# Side-chain changes in a minibinder against a Bdellovibrio fimbrial protein

The target, a fimbrial protein from Bdellovibrio: MKMIKTLAAVSALAFSVNTFAASQGALTITGVVANNTYLSLTSMGGNDANVDQTLNVDQIVNGAVTSKTFASIFHEVSNSTGGYKITVSSAQAGELRGPGTAKVKYSLDYSSAKISIANCALTAACEASSGALTAKTSSAVSVVVKATSTAAEIAALPSGTYSDVVTVTIAAQ

The starting binder, 82 residues long: QKNLSSSEEKIYQEKIFNELLSELANGKKLEEVKKEAEERLPKDSIYRKFFTELLDLYDKNPELKDIKKLMEARDKLAEKYQ

Structure prediction before any mutation:
Amino acid sequence: MKMIKTLAAVSALAFSVNTFAASQGALTITGVVANNTYLSLTSMGGNDANVDQTLNVDQIVNGAVTSKTFASIFHEVSNSTGGYKITVSSAQAGELRGPGTAKVKYSLDYSSAKISIANCALTAACEASSGALTAKTSSAVSVVVKATSTAAEIAALPSGTYSDVVTVTIAAQ
Amino acid sequence: QKNLSSSEEKIYQEKIFNELLSELANGKKLEEVKKEAEERLPKDSIYRKFFTELLDLYDKNPELKDIKKLMEARDKLAEKYQ
Repeated sequence: MKMIKTLAAVSALAFSVNTFAASQGALTITGVVANNTYLSLTSMGGNDANVDQTLNVDQIVNGAVTSKTFASIFHEVSNSTGGYKITVSSAQAGELRGPGTAKVKYSLDYSSAKISIANCALTAACEASSGALTAKTSSAVSVVVKATSTAAEIAALPSGTYSDVVTVTIAAQ
Repeated sequence: QKNLSSSEEKIYQEKIFNELLSELANGKKLEEVKKEAEERLPKDSIYRKFFTELLDLYDKNPELKDIKKLMEARDKLAEKYQ
């Protein structure tokens, strides 16, 4: 009876599963092409038909690290003289959601030679523009996934799969 | 390799390249990443040559610890391997 009043701490002791690497995290990045400016999986002239990535964020959701970098996940390709704009949004407003109401909050850095988006909380879309281009460019993209939930909050989470979907939109300007 | 077409093989090798680069960016030792590249990328692969040269730049240039600068260096070097 007192366990309910002592709050979720009861759950943490009874559910030591959140102290093991049983929890999994997945962050899927999908690409949307608005025009002739596009995202590509390859730097050497690859096809841009499908740039979906599933990033393994197990270490974020299990608390082993607070930050994880994914380098060169895809490329911004454009020959638009006005440049292009990148917009980044999340289906779940910057939350890796798991069982029930369990979640890990995170922010995203998105960067390339042309684009800098830092500490995007994903509670709303974040965007940045490349500036004018003088030639066709291909710019490798990196993202950094950073937990904004505390270590204590993450340690209290049940085991399970935690996930979100991030949409990256590229559009010529 | 899994009976992939030429274009599927290219995408697969670039995924390995990107995984190795991510490991480096997350602090894995350069020697370990180099060994993985030799194990996972074919000896005659353009991606192994590209990665090896990028690792040499990374080793010689401390500013490439900055991910944005590393991606810029990657982009410039990629022109050689087009």

The site combines target strands (including T69, A71, A140 and S142) with loops (including T42 to M44, S72 and A113). Most of these side chains are small, leaving backbone within reach of hydrogen bonds. The binder meets this surface with helices 1 and 4.

All structures and binding effects here come from computation rather than experiment. Each design modifies the best one so far, called the baseline. Residues belong to the binder unless labelled as the target's.

## 1. L21->M and E72->D

In predicted binding, L21->M with E72->D versus the starting baseline gives a large advantage to the baseline. L21 in helix 1 rests against target A71, and E72 in helix 4 against target A113. Flexible methionine and shorter aspartate only graze those partners, suggesting a looser fit on both helices.

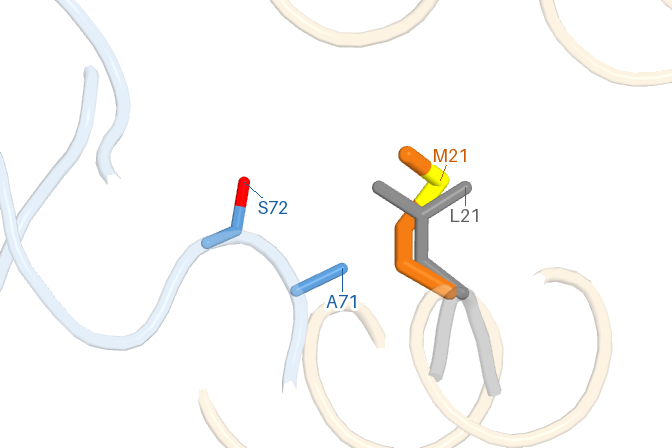
L21->M near target A71 and S72, with the old side chain gray, the new one orange and target residues blue. Each close-up shows one of several predicted models, with close polar atoms joined by dashes; some don't hold up in repeat predictions, and the text doesn't count them.

## 2. K10->Q and I67->V

The binder is modified through K10->Q and I67->V, and its predicted affinity falls. K10 in helix 1 has no steady partner, and glutamine only brushes target M44. In helix 4, valine keeps isoleucine's contacts with target T69 and S142, but M71 shifts from target S142 to target A71. The smaller side chain may disturb neighbouring packing.

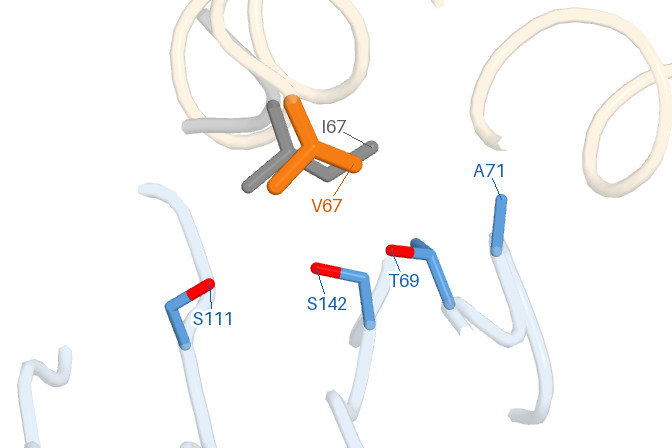
I67->V with target T69, A71, S111 and S142.

## 3. N18->S and E72->A

Here N18->S and E72->A raise predicted binding. Serine in helix 1 gives up a hydrogen bond to the side chain of target S72, keeps the one to its backbone and adds another to the backbone of target A71. A short polar group may fit better here. A72 lets go of target A113, while I11 gains contact with target L41. Both changes enter the baseline.

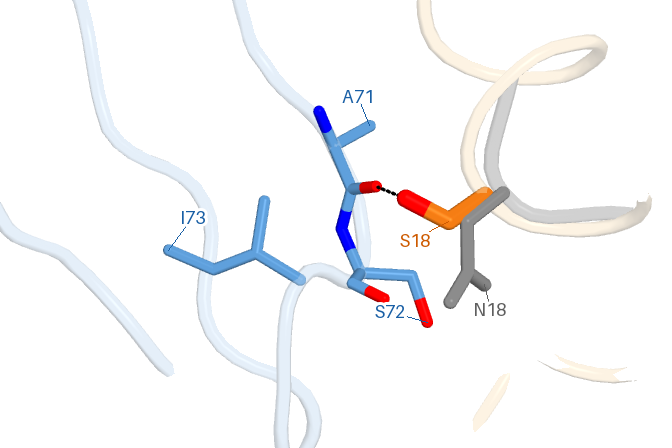
N18->S with target A71, S72 and I73.

## 4. K68->L and M71->V

The model's verdict on K68->L with M71->V is impaired binding. K68 in helix 4 donates hydrogen bonds to the backbone of target S112 and I115. Leucine's side chain cannot, and lies against target S111 instead. Valine trades methionine's contacts with target A71 and S72 for target A140. Either loss could matter.

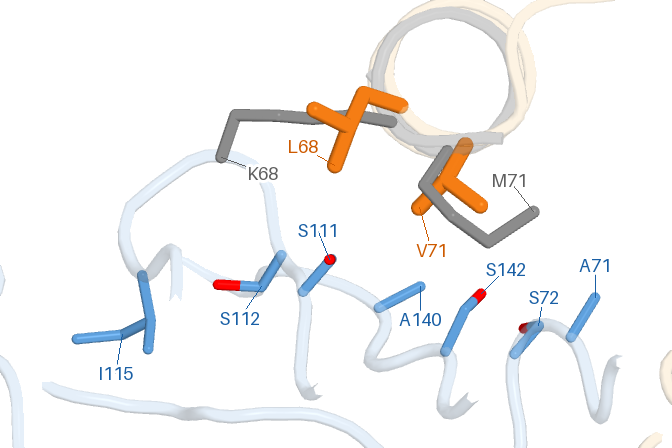
K68->L and M71->V with target A71, S72, S111, S112, I115 and A140.

## 5. L21->V and N26->S

If L21->V and N26->S are made, binding is expected to be much poorer. Valine still meets target A71. N26 in helix 1 touches target K68 and T69 and bonds to the latter's backbone, whereas serine hardly reaches it. A25 and I67 also lose target T69, so this whole patch appears to loosen.

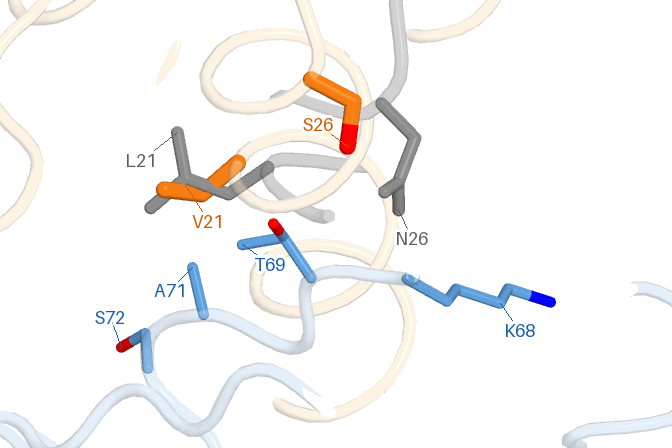
N26->S and L21->V with target K68, T69, A71 and S72.

## 6. E14->M and L21->V

According to the prediction, the variant with E14->M and L21->V binds far worse than the baseline. E14 in helix 1 lies against target T42 and hydrogen-bonds to the backbone and side chain of target S43, a role methionine is poorly equipped for. The variant cannot be placed reliably, so its contacts are unknown.

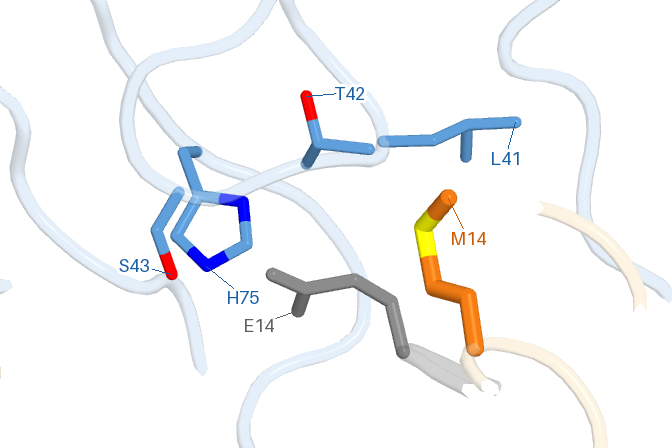
E14->M, overlaid on the earlier pose, with target L41, T42, S43 and H75.

## 7. E14->R and L21->W

E14->R with L21->W versus the baseline: predicted binding strongly favors the baseline. Again no dependable arrangement emerges. Arginine puts a positive donor where a negative acceptor faced target S43, and tryptophan may be too bulky beside target A71.

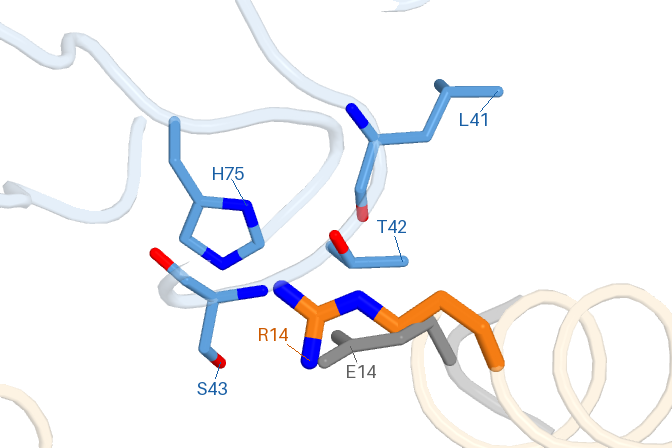
E14->R, overlaid on the earlier pose, with target L41, T42, S43 and H75.

## 8. S22->A and A25->P

Helix 1 is altered through S22->A and A25->P, and computed affinity falls. Alanine replaces serine's hydrogen bond to the backbone of target A71 with packing against target F70 and A71. S18 loses its bond to that backbone too. Proline preserves the contact with target T69 but may strain the helix.

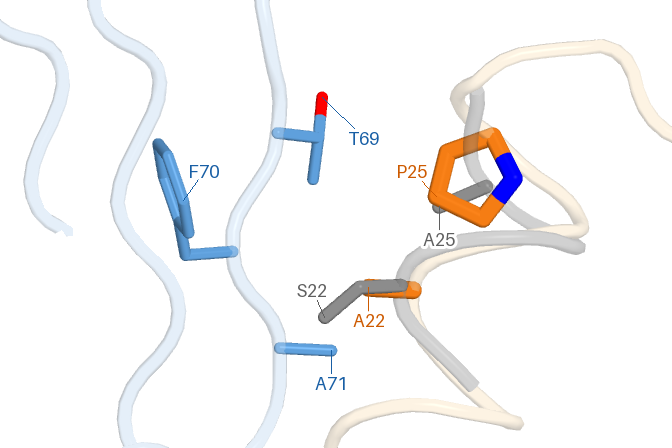
S22->A and A25->P with target T69, F70 and A71, the old binder overlaid on the new pose.

## 9. S22->D and I67->F

Here S22->D and I67->F sharply lower predicted binding. The pose is uncertain, leaving only chemical inference. Charged aspartate cannot donate a hydrogen bond to the backbone of target A71 as serine can, and phenylalanine may crowd isoleucine's space by target T69 and S142.

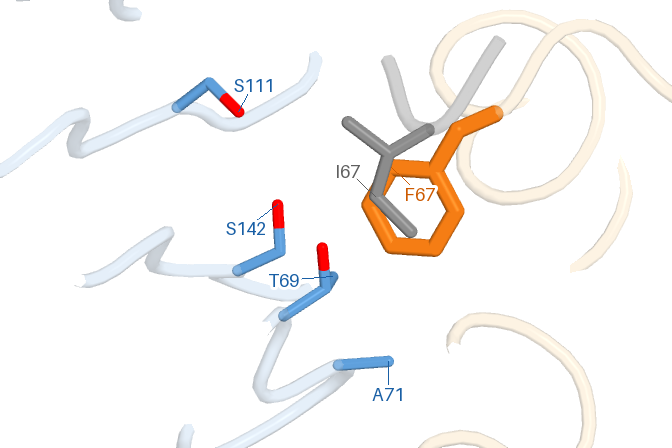
I67->F with target T69, A71, S111 and S142.

## 10. S18->A and L21->F

For S18->A with L21->F, the model reports greatly impaired binding. Alanine lacks the hydroxyl that bonds to the backbone of target A71 and S72, and a rigid ring may fit poorly in leucine's place nearby. With no trustworthy structure, both explanations are tentative.

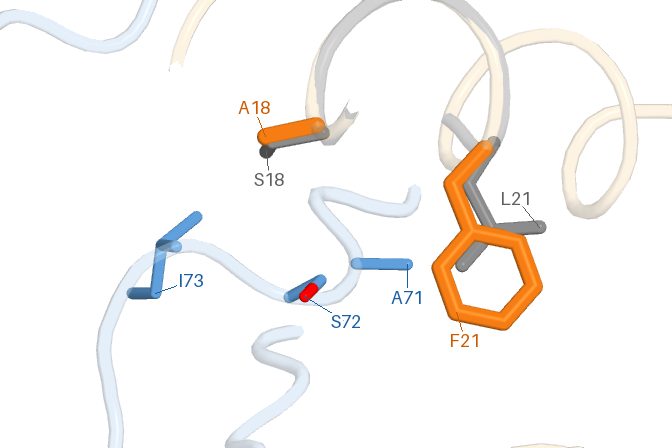
S18->A and L21->F with target A71, S72 and I73.

## 11. I67->H and R74->S

If I67->H and R74->S are made, much poorer binding is expected. R74 in helix 4 hydrogen-bonds to target S43 and H75 and leans on target A140, a span probably beyond serine. Histidine brings a polar ring to isoleucine's packing site. How this variant would sit is unresolved.

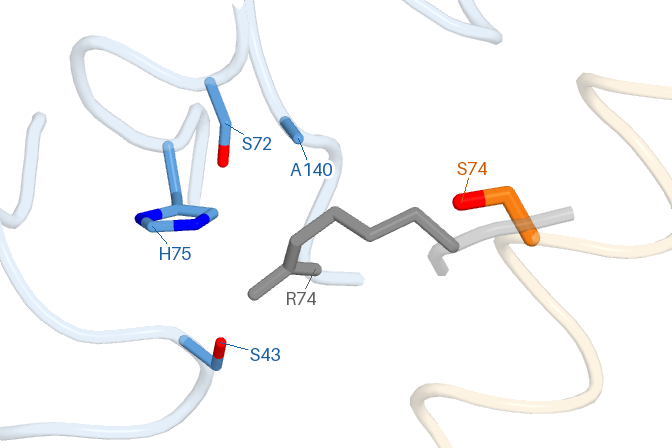
R74->S, overlaid on the earlier pose, with target S43, S72, H75 and A140.

## 12. A25->S and N26->Y

The prediction has the variant with A25->S and N26->Y binding far worse than the baseline. Both original residues touch target T69. Serine now only skims it, and tyrosine gives up asparagine's backbone bond there, lying against target V65 and K68. The binder's own K68 also loses its backbone bonds, suggesting that the disturbance reaches helix 4.

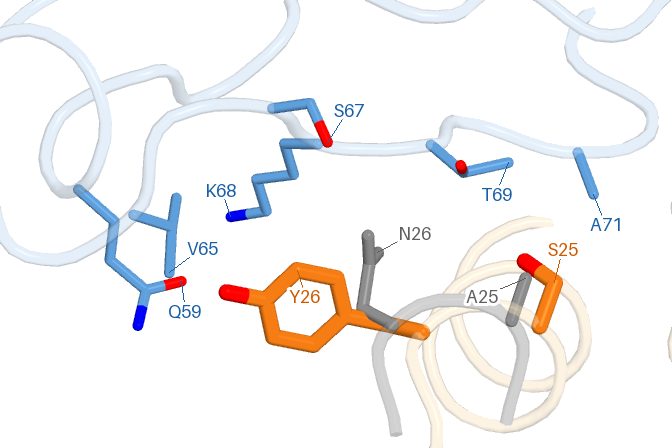
N26->Y and A25->S with target V65, K68 and T69.

## 13. S7->Y and D44->G

S7->Y with D44->G versus the baseline: the predicted binding advantage goes to the variant. S7 in helix 1 has no lasting contact, whereas tyrosine both packs against and hydrogen-bonds to target T42 and D48. This wider footprint plausibly outweighs a lost bond between R74 and target S43. Loop position 44 has no steady target contact in either form, though glycine could help indirectly. Both changes are kept.

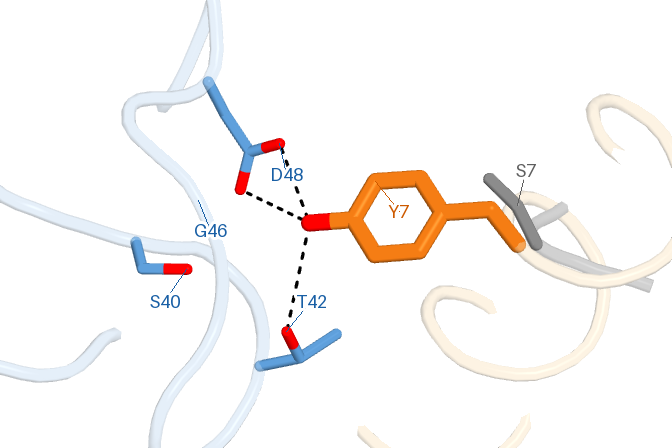
S7->Y with target S40, T42, G46 and D48, the old binder overlaid on the new pose.

## 14. S5->G and A78->F

With the binder modified through S5->G and A78->F, its predicted affinity rises. A78 in helix 4 scarcely reaches target S43, while phenylalanine covers target S43 and M44, and methionine is a good partner for aromatic rings. R74 also regains its bond to target S43. Loop position 5 stays disengaged, so the ring is the likelier cause, though it is not tested alone. Both changes carry forward.

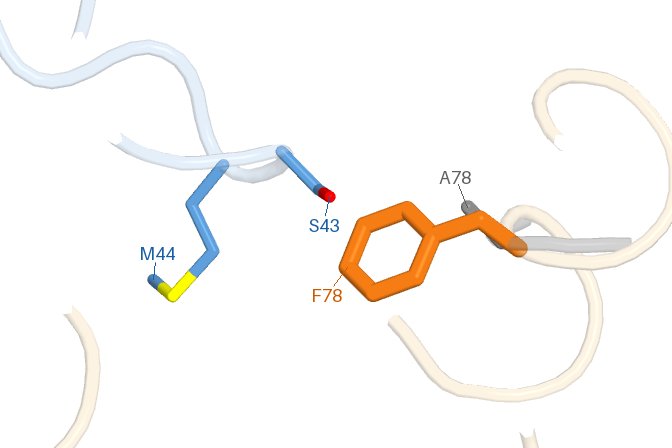
A78->F with target S43 and M44.

## 15. K10->A and D75->I

Here K10->A and D75->I greatly lower modelled binding. K10 now rests on target M44, which alanine only brushes. In helix 4, isoleucine touches target S138, S139 and A140 but forfeits aspartate's bond to the backbone of target A140. The binder's K68 loses its backbone bonds as well. Added packing seems a poor exchange for these polar contacts.

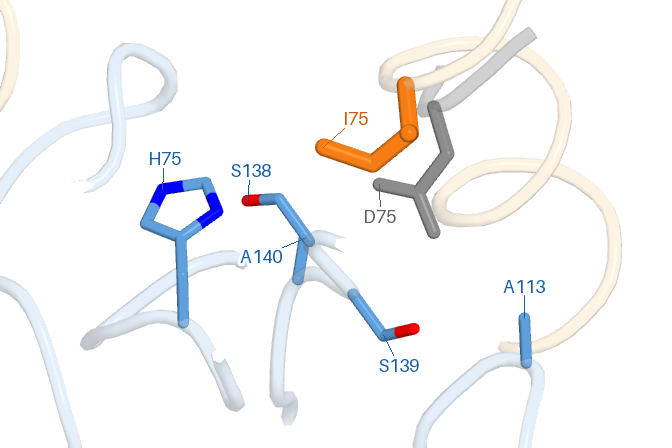
D75->I with target S138, S139 and A140.

## 16. Y7->R and I11->F

The model returns impaired binding for Y7->R with I11->F. Arginine forms a salt bridge with target D48 but lacks tyrosine's contacts with target T42 and G46. Phenylalanine, a helical turn away, keeps target L41 and adds target T42 and D48. The charge pair may not make up for the tyrosine ring, or F11 may fit less comfortably.

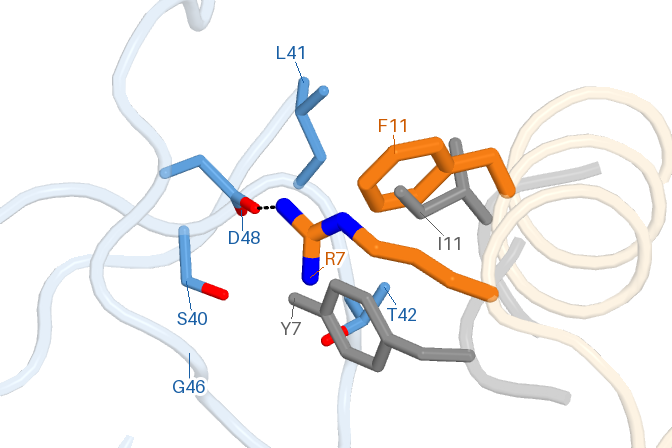
Y7->R and I11->F with target L41, T42, G46 and D48.

## 17. A25->E and A72->N

If A25->E and A72->N are made, binding is expected to be comparable. Glutamate meets target T69 as alanine does, and asparagine makes fuller contact with target A113. Elsewhere E14 gains a bond to target H75 while K10 loses target M44, among other shifts that may cancel. The baseline stands.

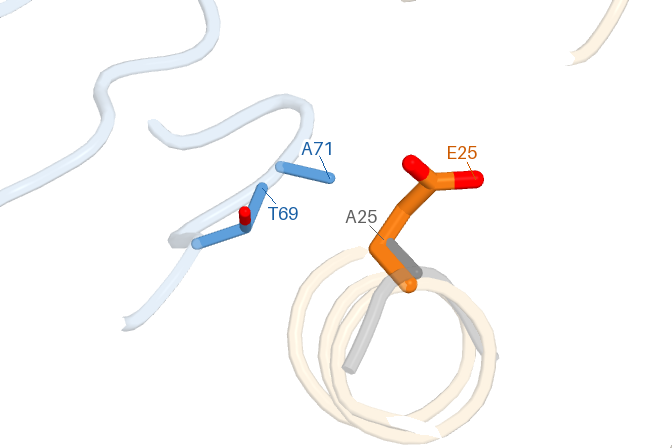
A25->E with target T69 and A71.

## What this target wants

Design 14 is the best overall and is predicted to bind far better than the start. It carries S5->G, S7->Y, N18->S, D44->G, E72->A and A78->F.

Its sequence: QKNLGSYEEKIYQEKIFSELLSELANGKKLEEVKKEAEERLPKGSIYRKFFTELLDLYDKNPELKDIKKLMAARDKLFEKYQ

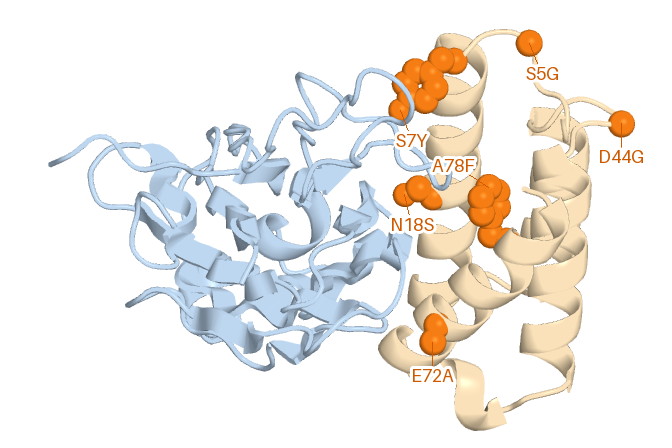
The final complex, with the target pale blue, the binder pale orange and side chains that differ from the start as orange spheres.

The predictions favor polar side chains that reach the target's backbone: E14, S18, S22 and N26 on helix 1, and K68 and D75 on helix 4, supported by the long R74. Among these they favor nonpolar packing from L21, I67 and M71. At the edge, the aromatic Y7 and F78 suit the target loop region from T42 to D48. Positions 25 and 72 allow some variation.

The predictions discourage trading backbone hydrogen bonds for nonpolar contact, putting proline in helix 1, or reshaping L21 and I67, where every design with a replacement fares worse. Because the changes come in pairs, each preference at a single position remains an inference.